# Fitting a minibinder to a 2'-5' RNA ligase superfamily protein

A phenylalanine on a helix marks this binding site, alongside a short strand and loops bearing leucine, proline and tyrosine. The target was a 2'-5' RNA ligase superfamily protein from Pseudonocardiaceae, and a 69-residue minibinder faced it with five strands.

Target sequence: MADALVCHFDDETESRLRELRKRLGEAGIDVPGERPGVTMARAGSIPAAARTALRGELELLSIPDLWLHTLGTLPGDERMLLLGAVVDTELLAVHSAVHDALAGKVKNPSAYYFPGAWIPYCALARGLDADQLARAFTALLPPEPVRAAVREISVVDTRTGDSEPLLAI

Starting binder: GIETVKDGDVTLAFIEDENDLYLVMLFKDEDIYYFQYASNEPGKAFLYFKEITKEEYDEYLKFIEELNQ

Folding the sequences together gives this model.
């Protein structure tokens, strides 16, 4: 079982991201149906005590808008088209506070999301081969950054899609 | 090794150096040129993207071609 802590956006932002996914679909790219979001942490389990600690911490934070600016990809076994978020000190402070709250309270945390290793992004399509990736880039040129207001931060069970909101803005 | 893919104005190069995998991407849209450089290896993860000049774009394309030799 794998849990993810995910930022989800207001309706306007979600509609915009779905529009980009629709353009990818028109170019023959399979696109996910899940809510678009930016993952701040992953673990094998984020149990109730960790969720309580997160709620307390998140209520004290000012959650910035995310600027989903960078149309890009990351290398690896699963190639994806993504929008990378601009990283600034305010975003990093939120991320650091999240990981402070989770420390010692989760099972099998993913090091890809630790402070110093985290690349914030919103995936637009996954599982692409290289030709599909190039076609997907072409379909979304010119790049259209998305300013994304965070509406909700939730723990999502990535196997089932079940979601527990921890903060609503 | 190197795997290079082109589709229209997009050039992707996936570069394997020992056990590390990197991405270089060059693309253009009319008179605007872009460069991306990325890795998702733990401890080395980054996503770098910027608008570049045509001169830089041409230089990076030459670099990719030299790596394929």
């Amino acid at each position: 079982m794998a849990d993810a802590l995910v930022c989800h956006f207001d309706d306007e932002t979600e509609s915009r991201l779905r529009e980009l996914r629709k353009r990818l679909g028109e170019a023959g790219i399979d696109v996910p149906g899940e809510r678009p979001g930016v993952t701040m942490a992953r673990a094998g389990s984020i149990p109730a005590a960790a969720r309580t600690a997160l709620r307390g911490e998140l209520e004290l934070l000012s959650i910035p808008d995310l600027w989903l600016h960078t149309l890009g990809t990351l290398p690896g076994d699963e190639r994806m088209l993504l929008l990378g978020a601009v990283v600034d000190t305010e975003l990093l402070a939120v991320h650091s506070a999240v990981h402070d709250a989770l420390a010692g309270k989760v099972k099998n945390p993913s090091a890809y999301y630790f402070p110093g290793a985290w690349i914030p992004y919103c995936a637009l399509a996954r599982g692409l081969d290289a030709d599909q990736l190039a076609r997907a880039f072409t379909a979304l040129l010119p790049p259209e950054p998305v300013r994304a207001a965070v509406r909700e931060i939730s723990v999502v069970d990535t196997r089932t899609g079940d979601s527990e909101p921890l903060l609503a803005i | 090794g190197i795997e290079t893919v082109k589709d229209g104005d997009v050039t992707l190069a996936f570069i394997e150096d020992e056990n590390d995998l990197y991405l270089v991407m060059l693309f253009k849209d009319e008179d605007i040129y872009y460069f991306q450089y990325a890795s998702n290896e733990p401890g080395k993860a980054f996503l770098y993207f910027k608008e570049i000049t045509k001169e830089e774009y041409d230089e990076y394309l030459k670099f990719i071609e030299e790596l394929n030799q």

All structures and outcomes were computed by structure prediction, not measured. Each step mutated the parent sequence, meaning the best binder so far.

## Strands and loops across the binding face

Step 1 combined V5M and L47Y. Binder Val5, on strand 1, lay against target Ala130 and Asp131, and Leu47, on strand 5, against target Thr70, Leu74 and Ile119. In silico, the pair lowered predicted affinity. No reliable pose emerged; either larger side chain may have crowded its neighbours.

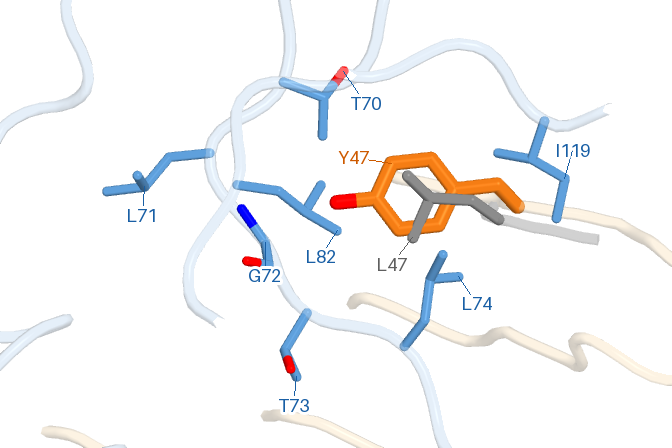
L47Y near target Thr70, Leu74 and Ile119, with the old side chain gray, the new one orange and target residues blue. The close-ups each come from a single predicted structure, whose polar contacts are dashed; the description keeps to bonds found in a majority of the models.

Step 2 made F27I on strand 3, where the ring touched target Leu141. The mutation was expected to weaken the complex. The binder could not be placed with confidence, so contacts offered no explanation.

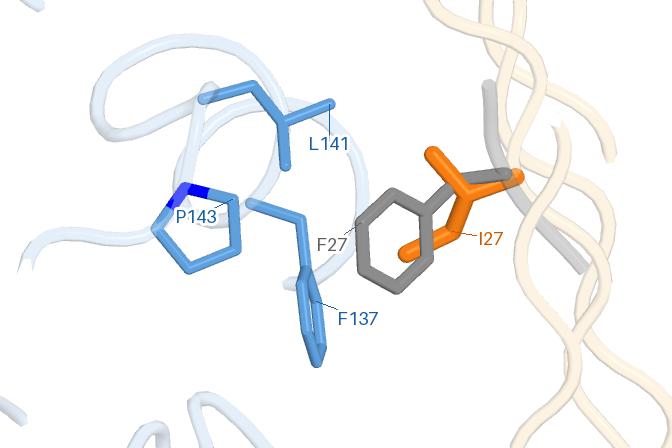
F27I beside target Phe137, Leu141 and Pro143.

Step 3, N40F, replaced a loop asparagine resting on target Leu74 and Tyr112. The computed verdict was destabilizing for binding. The pose was uncertain, but a rigid ring may have fitted poorly despite its hydrophobic neighbours.

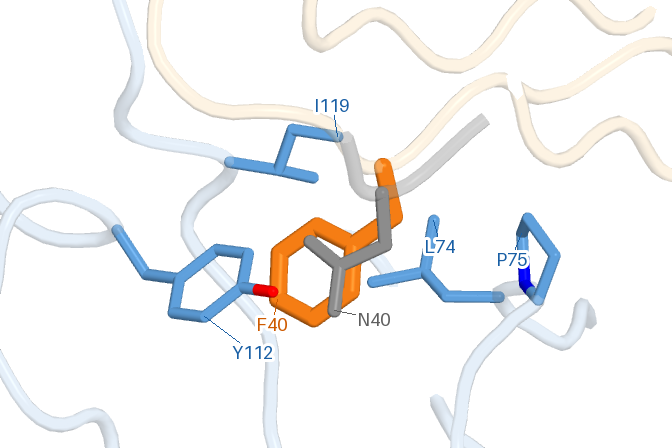
N40F among target Leu74, Pro75, Tyr112 and Ile119.

Step 4 paired two loop mutations, K28I and P42V. Lys28 had grazed target Leu141, and Pro42 had leaned on target Tyr112. With both in place, the binder roughly matched the parent sequence in the prediction, and neither was kept. Val42 reached target Ala111 as well as Tyr112, while Ile28 found no steady partner. Contacts lost elsewhere, with target Thr70 and Gly72, may have offset the gain.

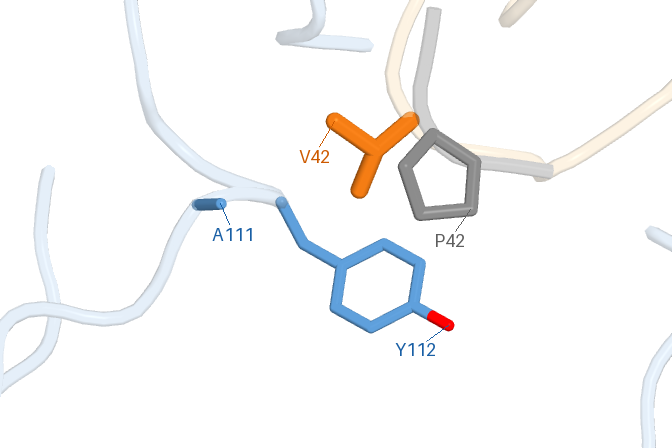
P42V beside target Ala111 and Tyr112.

Step 5 combined D7T, Q36F and F46L. Asp7 touched target Ala134 and hydrogen-bonded to the Arg135 backbone. Gln36, on strand 4, lay over target Gly72 and bonded to the Leu71 and Thr73 backbone, while Phe46 brushed target Leu74 and Ile119. The modelled complex seemed more loosely bound, and had no dependable pose. Phenylalanine cannot form glutamine's hydrogen bonds, a plausible cost, though none of the mutations was tested alone.

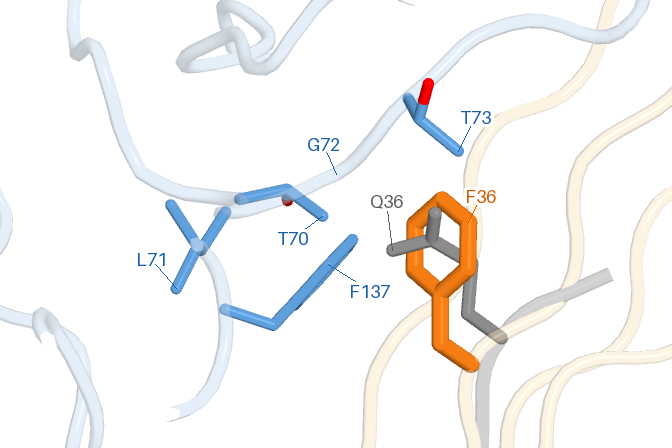
Q36F near target Leu71, Gly72, Thr73 and Phe137.

Step 6 introduced E3Y, N40R and P42K. Glu3 formed a salt bridge with target Arg79; Asn40 and Pro42 shared target Tyr112, with Asn40 also on Leu74. The binder was predicted to grip more loosely than the parent sequence. Its placement was unresolved, but losing the salt bridge or the loop-stiffening proline could have contributed.

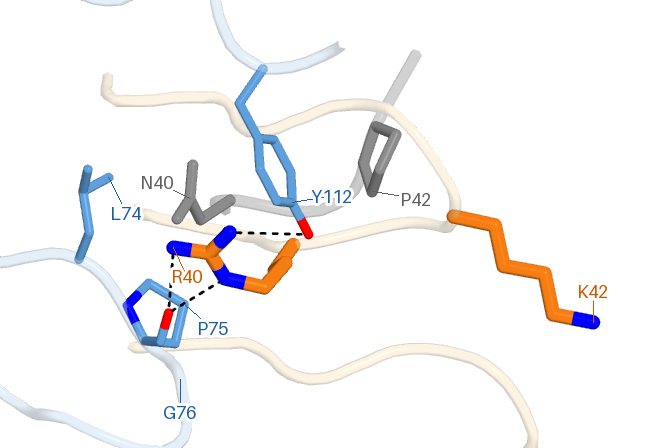
N40R and P42K near target Leu74, Pro75 and Tyr112.

Step 7 made E3R, F14L and L47E. Glu3 and Phe14, the latter on strand 2, both met target Arg79, while Leu47 covered target Thr70, Leu74 and Ile119. In silico, predicted affinity fell sharply. No clear pose formed. Facing one arginine with another and putting a carboxylate on a hydrophobic patch were both possible causes.

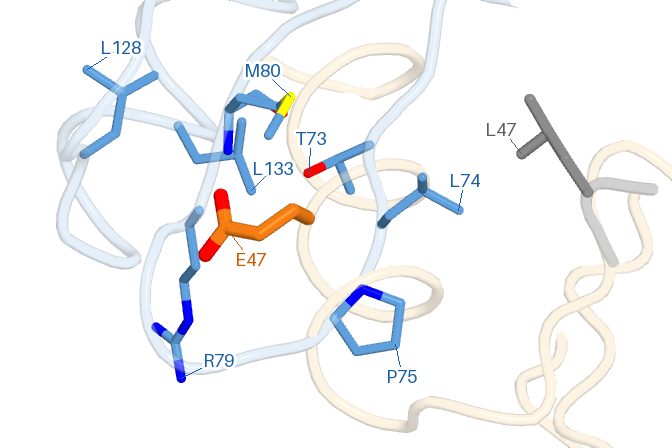
L47E, with the variant laid onto the earlier pose and target Thr73, Leu74, Pro75 and Arg79 among the residues drawn.

Step 8 combined D7Y, F14K and Y22H. The old residues met target Ala134 and Arg135, Arg79, and, faintly, Pro75, respectively. These mutations were expected to weaken the complex. Without a trustworthy pose, repulsion between binder Lys14 and target Arg79 remained only a guess.

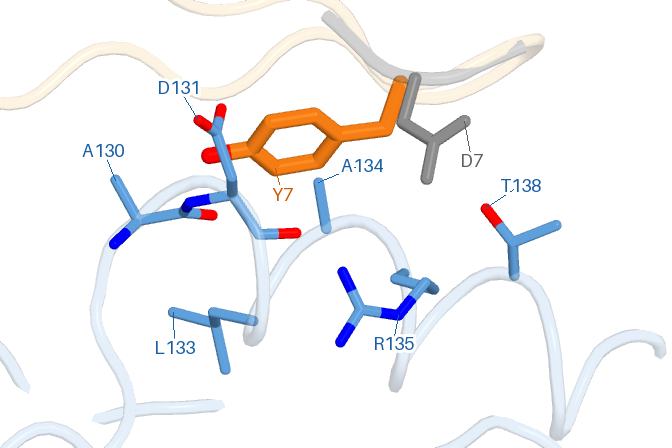
D7Y, with the variant laid onto the earlier pose, near target Ala134, Arg135 and Thr138.

## Strand 5 and the loop before it

Step 9 paired N40R with Y48E. Asn40 sat on target Leu74 and Tyr112, whereas Tyr48, on strand 5, had no steady partner. With both in place, the binder far outperformed the parent sequence in the prediction, and replaced it. Arg40 kept both contacts and added target Pro75, hydrogen-bonding to its backbone; Glu48 only skimmed target Thr70. Elsewhere, binder Tyr34 gained target Leu141, and binder Gln36 lost its bond to Leu71. Arginine's long stem and polar tip may have suited this loop. However, N40R had also appeared in step 6, so its companions mattered and neither mutation earned sole credit.

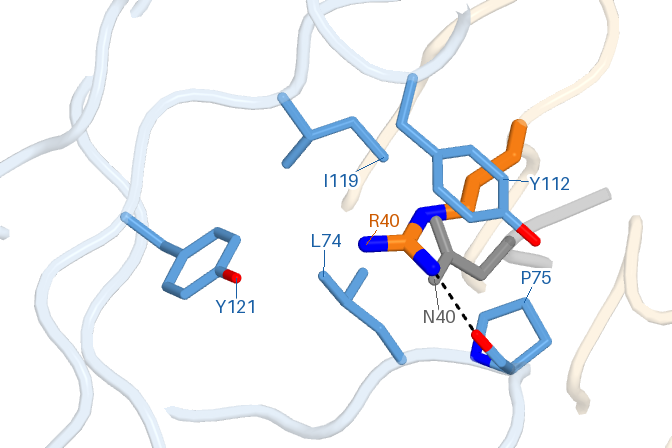
N40R among target Leu74, Pro75, Tyr112 and Ile119.

Step 10 made F46V on strand 5, where the ring now only brushed target Ile119. The computed verdict was destabilizing. Valine kept that faint touch, but several contacts gained in step 9 vanished while older ones returned, suggesting an indirect effect on how the sheet sat.

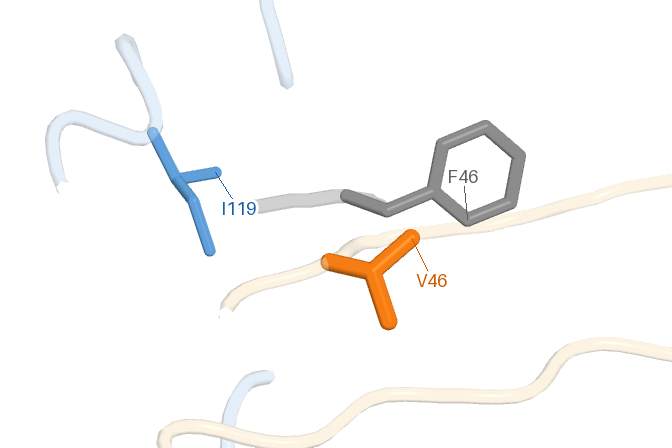
F46V beside target Ile119.

Step 11, A45V, enlarged a loop alanine lying against target Ala117. With valine in place, the binder was predicted to fall far short of the parent sequence. No reliable pose remained, perhaps because a branched side chain lacked room there.

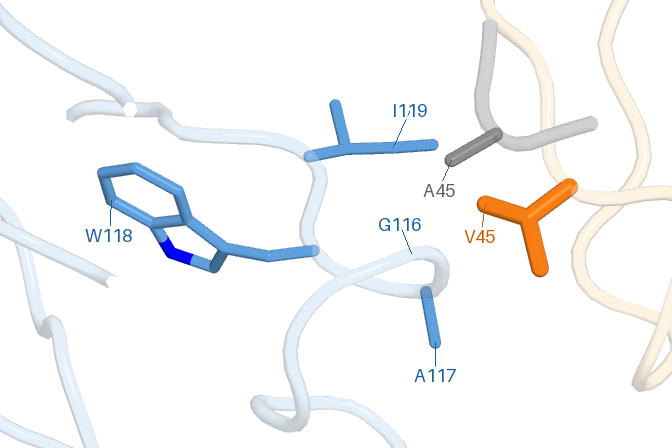
A45V near target Gly116, Ala117, Trp118 and Ile119.

## Strands 3 and 4 and their neighbours

Step 12 made F27D. By then the ring contacted target Ala134, Phe137, Thr138 and Leu141. The modelled complex seemed far more tightly bound, and the mutation was carried forward. Asp27 made no lasting target contact, but binder Asp7 gained target Ala134 and Arg135 and a hydrogen bond to Thr138, while binder Leu23 left target Thr73 and Pro75. The sheet may have settled differently. Since isoleucine had fared worse in an earlier background, ring removal alone was an incomplete explanation.

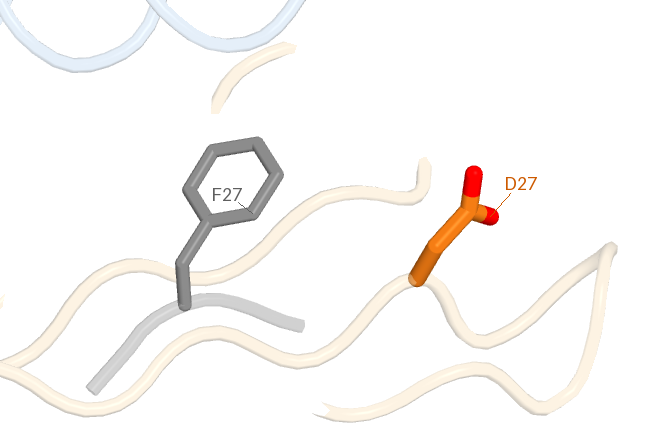
F27D, with the old binder laid onto the new pose and no target residue close enough to draw.

Step 13, S39N, changed a strand 4 serine that grazed target Ile119. The binder was expected to grip more loosely than the parent sequence. Asparagine made the same marginal contact, leaving the loss unexplained.

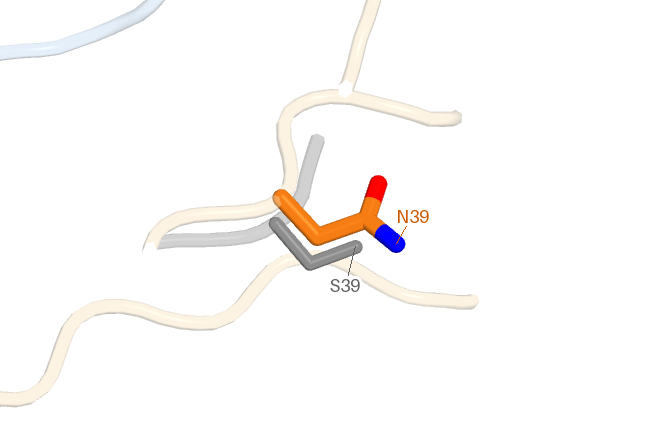
S39N, with no target residue close enough to draw.

Step 14 combined M25F, I32L and F49G, on strands 3, 4 and 5. Met25 touched target Phe137 and Leu141, Ile32 had no steady partner, and Phe49 met target Leu71, Phe137, Leu141 and Pro143. In silico, the trio raised predicted affinity, and it joined the parent sequence. Phe25 covered target Phe137, Thr138 and Leu141, Leu32 reached Leu141 and Pro142, and Gly49 hardly met Thr70. Binder Tyr34 gained target Phe137 and a hydrogen bond to the Leu71 backbone, while binder Asp7 lost its recent contacts. Removing one ring may have let the others repack, though no contribution was isolated.

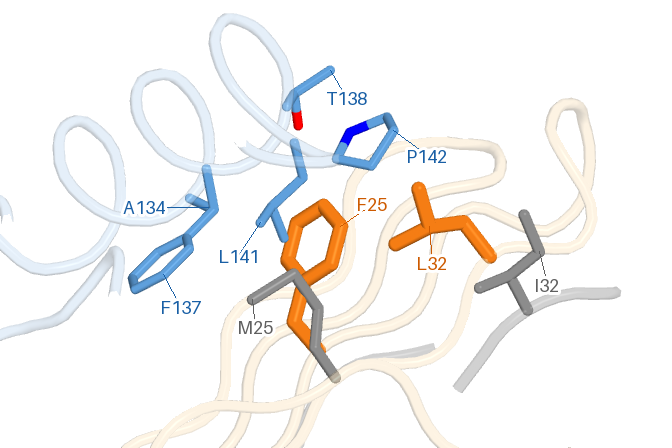
M25F and I32L near target Phe137, Thr138, Leu141 and Pro142.

Step 15 paired L23H with Y34F. Leu23 rested on target Phe137; Tyr34 touched target Leu71, Phe137 and Leu141 and bonded to the Leu71 backbone. The pair was expected to weaken the complex greatly. His23 had no steady contact, Phe34 touched only target Leu141 and Pro143, and binder Phe25 lost Phe137 and Thr138. The missing hydroxyl, the more polar histidine, or both probably disrupted this cluster.

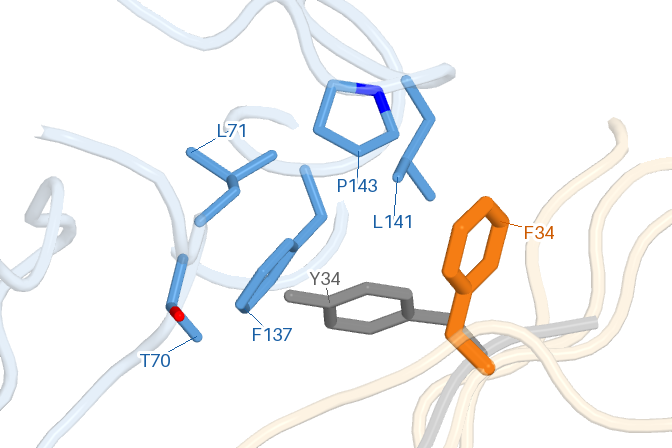
Y34F near target Leu71, Phe137, Leu141 and Pro143.

Step 16, Q36N, shortened the side chain that lay over target Gly72 and bonded to the Thr73 backbone. The computed verdict was about neutral, and the parent sequence stayed. Asparagine preserved both interactions, suggesting that either amide could reach.

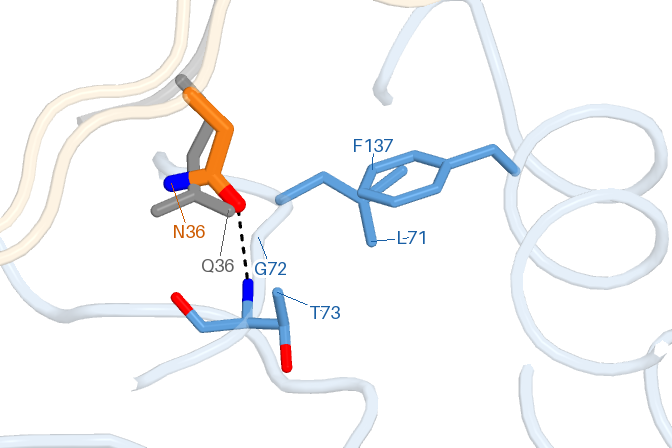
Q36N beside target Leu71, Gly72, Thr73 and Phe137.

## The whole interface

The best design carried M25F, F27D, I32L, N40R, Y48E and F49G. It was predicted to bind far better than the start, with a confidently modelled interface.

Final binder: GIETVKDGDVTLAFIEDENDLYLVFLDKDEDLYYFQYASREPGKAFLEGKEITKEEYDEYLKFIEELNQ

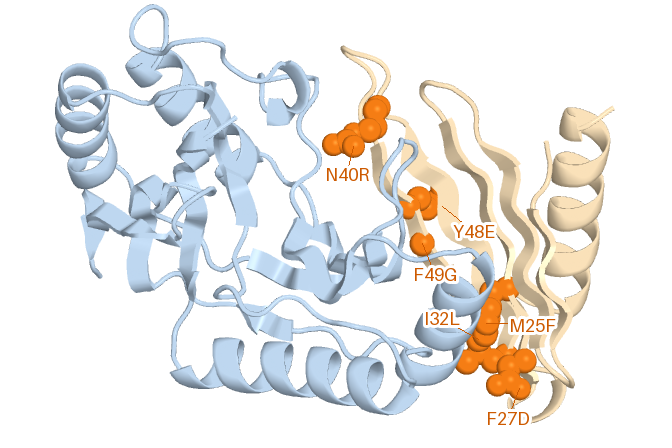
The final complex, with the target pale blue, the binder pale orange and side chains that differ from the start as orange spheres.

The predictions favored a hydrophobic cluster of binder Leu23, Phe25, Leu32 and Tyr34 around target Phe137 and Leu141, with binder Val5, Leu12 and Phe14 further along the helix. The target's backbone at Leu71 and Thr73 took hydrogen bonds from a tyrosine at binder position 34 and an amide at 36, and target Arg79 paired with binder Glu16. Against the target's loops, the favored design placed arginine at 40, adopted together with Glu48, a small alanine at 45 and leucine at 47.

The predictions disfavored isoleucine at 27, asparagine at 39, phenylalanine at 40 and valine at 45 or 46, as well as combinations that replaced Leu47 or changed Leu23 and Tyr34 together. More hydrophobic contact was not always preferred: at position 27, they favored an aspartate with no steady contact over a ring that lay against the target.